# Designing a minibinder for XoxI

This site on XoxI, a protein from Nocardiaceae, mixes nonpolar side chains and glycines with acidic residues. A binder has to cover the greasy surface while leaving nearby carboxylates either in water or with a polar partner. All structures and binding outcomes here come from prediction, not measurement.

Target sequence: MSVKMTINESKRYSVSAEQIWKLCGAPGEIENWLPAVEKSWMEGDVRYAELAGGAGQARERVTEHDDAGHYYVYDYLDGPLVLKSFSSRFAVVPTADGGSEILWTAEFAADDESEGTELAGAVTGMYQGGLENIADVLGSVQS

Starting binder: MERIIEMIEELIEELMEKIDDEEREELEEIIRDFFERAEKKGFFSGPGTRRFLWRLLFALQAFFARIRRR

The binder has three helices and meets XoxI mainly through the third. Each design makes swaps in the parent, the best binder so far. Residues are the binder's unless marked as the target's.

1. True or false: F34Y with F58L strengthens binding? In the parent, F34 rests on target G53, and F58 lies against target A36, L51 and M126. False; predicted binding gets weaker. The variant has no reliable placement, so its contacts are unknown. Leucine may cover the nonpolar patch less well than a ring, though either swap could be responsible.

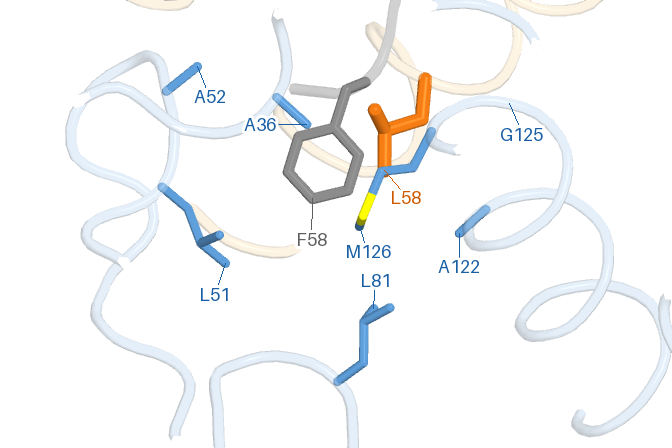
F58L near target A36, L51 and M126, with the old side chain gray, the new one orange and target residues blue. The close-ups each come from a single predicted structure, whose polar contacts are dashed; only those that persist from model to model count as bonds in the text.

2. Are M7A, F34E and R55L a help, a hindrance or neither? M7 grazes target Q128, F34 touches target G53, and R55 pairs with target E38 and hydrogen-bonds to the target's P35 backbone. A hindrance, the prediction says. No convincing bound arrangement emerges. Leucine cannot make arginine's polar bonds, which is one plausible cause.

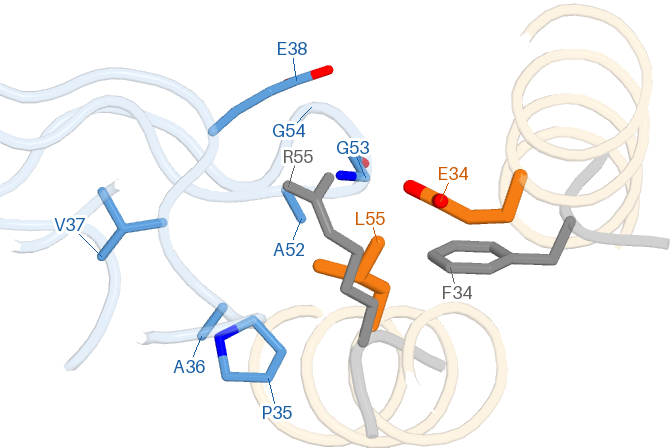
R55L and F34E near target P35, E38, A52 and G53.

3. Do R50M, R55S and A65N make a favourable change? R50 and R55 form salt bridges with target D136 and E38, while A65 just reaches target L81, E118 and L119. No, they are predicted to be unfavourable. The binder's position becomes uncertain, perhaps because those acids lose their positive partners.

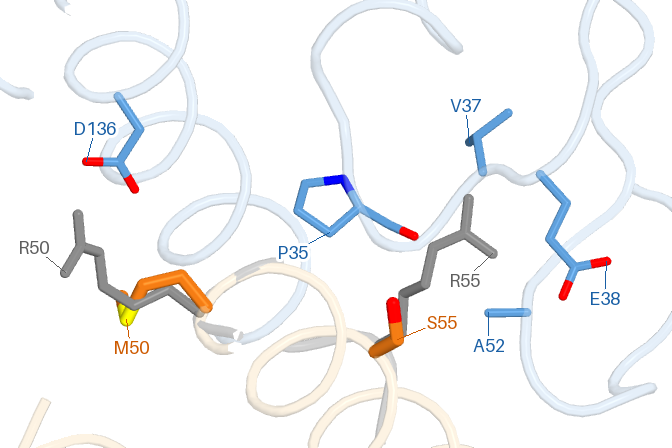
R55S and R50M, overlaid on the parent's pose, near target P35, E38 and D136.

4. What do E6R, F43V and A62V do to the strength of the complex? E6 in helix 1 and F43 in a loop make no lasting target contact; A62 in helix 3 skims target A55, L81 and A122. They strengthen it greatly in the model, and this design becomes the parent. V62 settles against target A55 and L81, while R6 and V43 stay off the interface. R3 and W54 gain hydrogen bonds to target Q128 and E132. Valine plausibly fills space that alanine leaves empty, but its effect is not isolated.

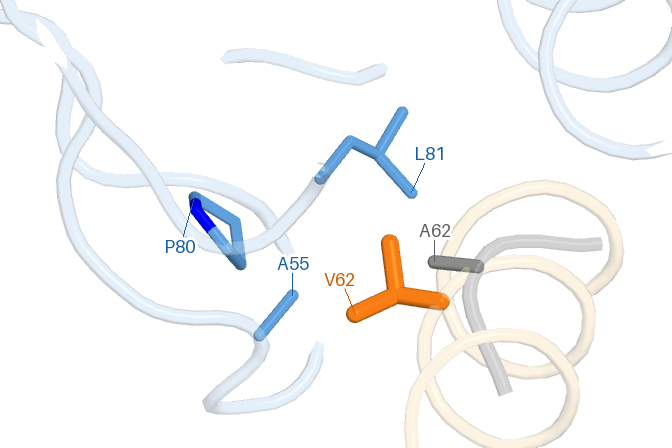
A62V beside target A55, P80 and L81.

5. What happens to binding when the binder carries G46E and A65I? G46, early in helix 3, has no regular target partner, and A65 only brushes target L81 and L119. Predicted binding improves, and both swaps are kept. I65 nestles against target L81, E118 and L119, E46 stays free, and R37 gains a salt bridge to target E38. Fuller nonpolar packing is a likely contributor.

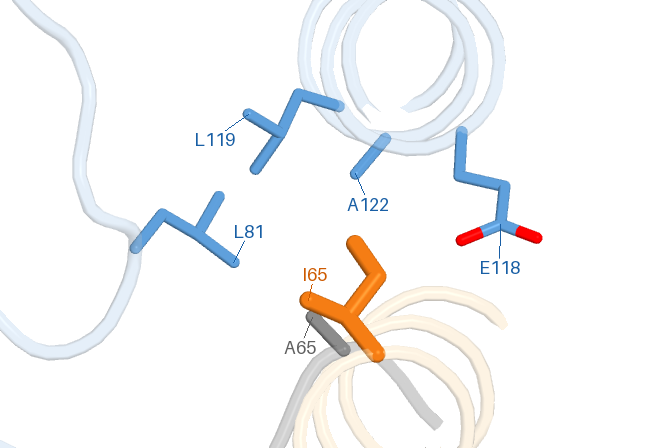
A65I among target L81, E118, L119 and A122.

6. True or false: I30L, T49I and Q61K strengthen binding? I30 and T49 make no consistent contact; Q61 touches target A122 and hydrogen-bonds to the target's G121 backbone. False; computed binding is essentially unchanged, and the parent stays. K61 lies against the same residues without the hydrogen bond. F34 gains contact with target A52 as R37 loses its salt bridge, so small changes may cancel.

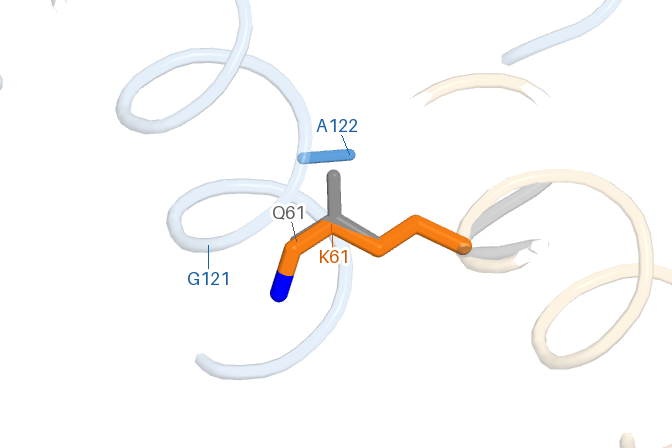
Q61K beside target G121 and A122.

7. What is your verdict on R50K with F64K: help, hindrance or neither? R50 pairs with target D136, and F64 leans on target E118. A hindrance to predicted binding. Yet K50 forms salt bridges with target E132 and D136, and K64 with target E118. Exposed ion pairs may not repay the loss of a broad ring or of arginine's flat, hydrogen-bonding tip.

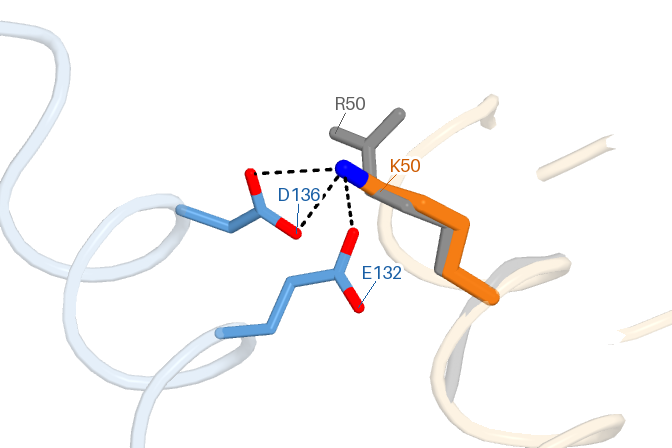
R50K near target E132 and D136.

8. Could you say whether R50Q with R68K is favourable? These arginines, near opposite ends of helix 3, pair with target D136 and E118. No, it is strongly unfavourable in the model. Q50 holds target D136 by a hydrogen bond only, K68 keeps its salt bridge, and W54 loses its bond to target E132. Lost charge at position 50 may matter, though the shorter lysine could share the blame.

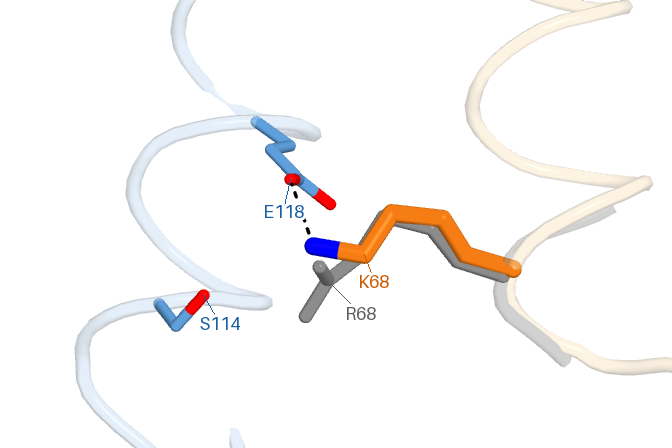
R68K near target S114 and E118.

9. What do R37D, R55I and F58V do to the complex? R37 and R55 both pair with target E38, and F58 covers target A36, L51 and M126. They are predicted to weaken it severely. The binder cannot be placed with confidence. Short, branched side chains probably replace neither arginine's polar reach nor phenylalanine's bulk, and they suit a helix less well.

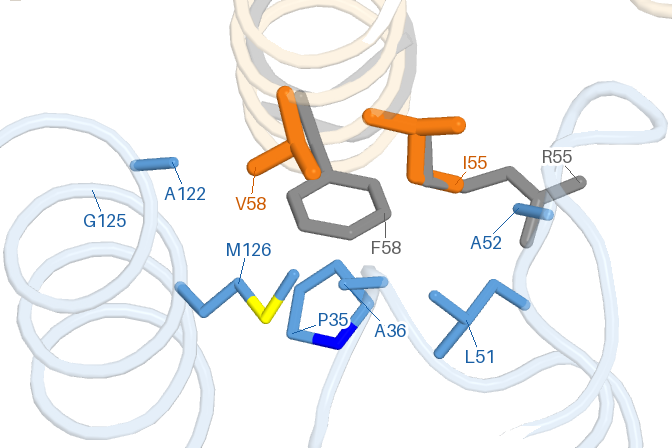
R55I and F58V near target P35, A36, L51 and M126.

10. How does binding respond to F58M and V62A? F58 sits on target A36, L51 and M126, and V62 on target A55. Modelled binding deteriorates sharply. M58 misses target L51, although A62 still touches target A55, and polar links from R3, R37 and Q61 disappear. Trimming these neighbours in mid-helix may loosen the whole interface.

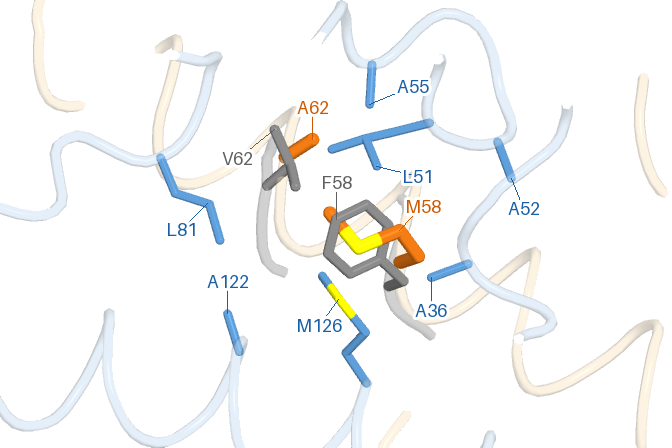
F58M and V62A near target A36, L51, A55 and M126.

11. True or false: R37E, W54Y and R55H strengthen binding? Both arginines pair with target E38; W54 spans target P35, G125, Q128 and G129 and hydrogen-bonds to target E132. False; predicted binding gets much weaker. There is no dependable pose to inspect. Tyrosine's smaller ring and histidine's shorter, mostly neutral side chain are reasonable suspects.

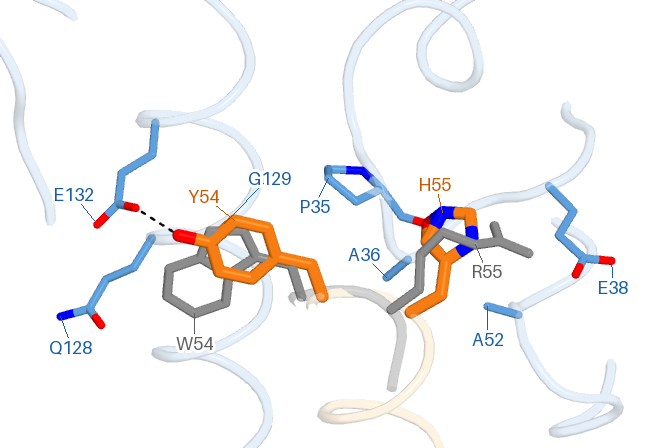
W54Y and R55H near target P35, E38, G129 and E132.

12. Do M7E, R37E and F44T help, hinder or do neither? M7 and the loop residue F44 have no persistent target contact, while R37 in helix 2 forms a salt bridge with target E38. They help predicted binding, giving a new parent. E37 now sits near a like charge on target E38, and E7 and T44 remain unengaged. F34 gains target A52 and V62 gains target L81, suggesting a small shift in seating, but the contacts do not clearly explain the improvement.

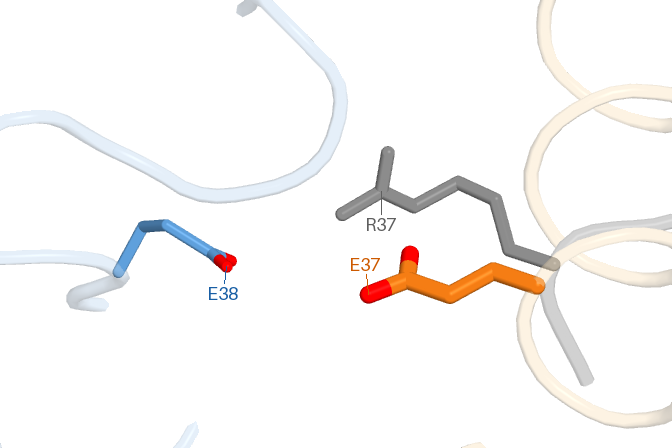
R37E beside target E38.

13. Is F34Y with R51M a favourable change? F34 lies over target A52 and G53, and R51 against target P35. No, it is computed to be highly unfavourable. Both positions keep their contacts, and Y34 adds a hydrogen bond to the target's G53 backbone. However, R55 loses its salt bridge, W54 leaves target G125, and I65 leaves target L81. Either swap may nudge helix 3 out of its best fit.

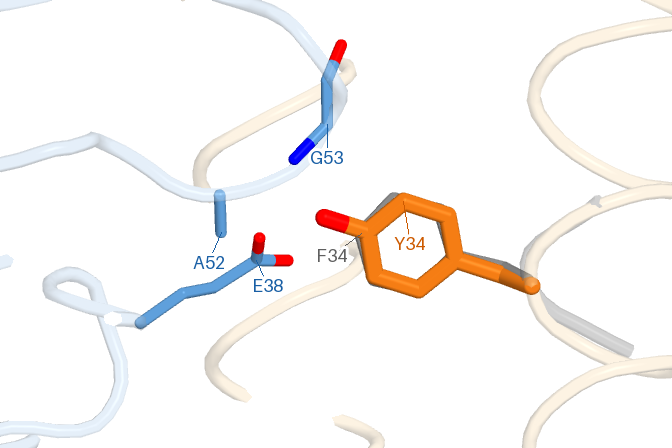
F34Y near target E38, A52 and G53.

14. What do R55N, V62W and R69N do to the strength of the complex? R55 and R69 pair with target E38 and E115, and V62 meets target A55 and L81. They weaken it greatly in the prediction. N55 keeps the backbone bond to target P35, but both salt bridges go. W62 reaches target P80, while I65 loses target L81 and F58 loses target A36. Lost charge and crowding could both contribute.

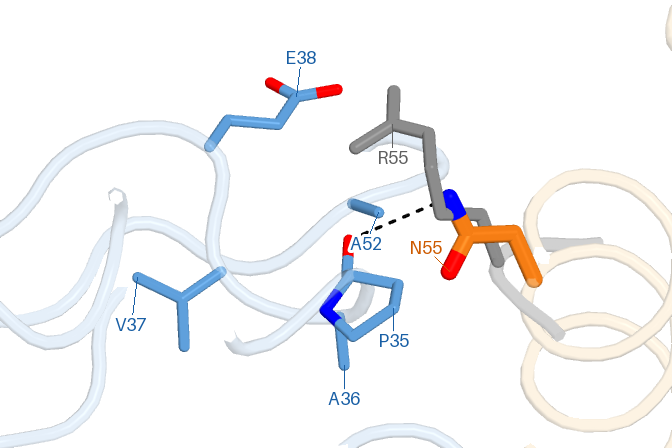
R55N near target P35, E38 and A52.

15. What happens to binding with R55W and R68V? R55 engages target P35, E38 and A52, and R68 pairs with target E118. Binding is expected to deteriorate. W55 hydrogen-bonds to target E38 and covers target A52 and G53, which F34 no longer touches; V68 scarcely reaches target E118. The large ring seems to displace F34, and neither new residue can form a salt bridge.

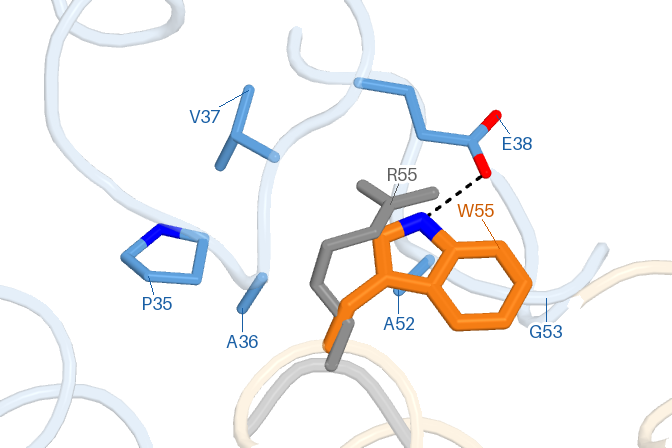
R55W near target E38, A52 and G53.

16. True or false: I30L with Q61K strengthens binding? I30 in helix 2 has no stable target contact, and Q61 rests on target A122. False; predicted binding stays about level, so the parent remains. L30 reaches target G53, and K61 hydrogen-bonds to the target's G121 backbone. As in design 6, these positions appear to tolerate the swaps without benefiting.

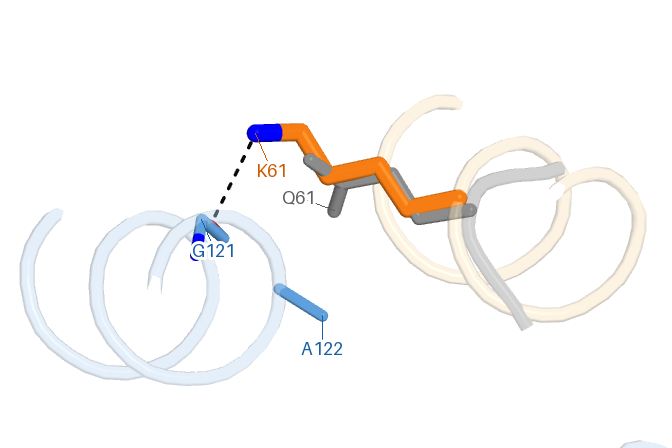
Q61K next to target G121 and A122.

The best overall is design 12, with a confidently modelled interface and far better predicted binding than the start. It carries E6R, M7E, R37E, F43V, F44T, G46E, A62V and A65I.

Final binder: MERIIREIEELIEELMEKIDDEEREELEEIIRDFFEEAEKKGVTSEPGTRRFLWRLLFALQVFFIRIRRR

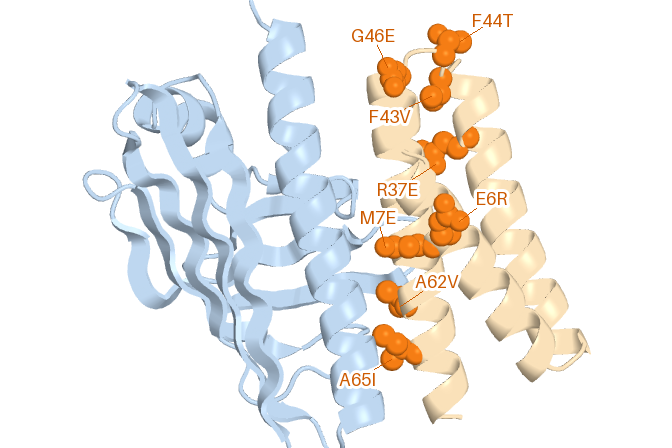
The whole final complex, with XoxI pale blue, the binder pale orange and side chains that differ from the start as orange spheres.

What does XoxI want from a binder? The swaps come in groups, so preferences at single positions are inferences. The predictions favour a nonpolar strip along helix 3: tryptophan at 54 over target P35, G125 and G129, phenylalanine at 58 on target A36, L51 and M126, and medium-sized branched residues, V62 and I65, around target L81. From helix 2, F34 covers target A52 and G53.

Around that strip, they favour arginines at 50, 55, 68 and 69, facing target D136, E38, E118 and E115 respectively, with R51 and F64 left in place. Positions 30 and 61 have some latitude, and the salt bridge from 37 appears dispensable.

The predictions argue against shrinking the central aromatics, replacing the helix 3 arginines even with lysine, or putting tryptophan at 55 or 62. An added hydrogen bond or salt bridge is not enough to justify a swap: check what the rest of the interface gives up for it.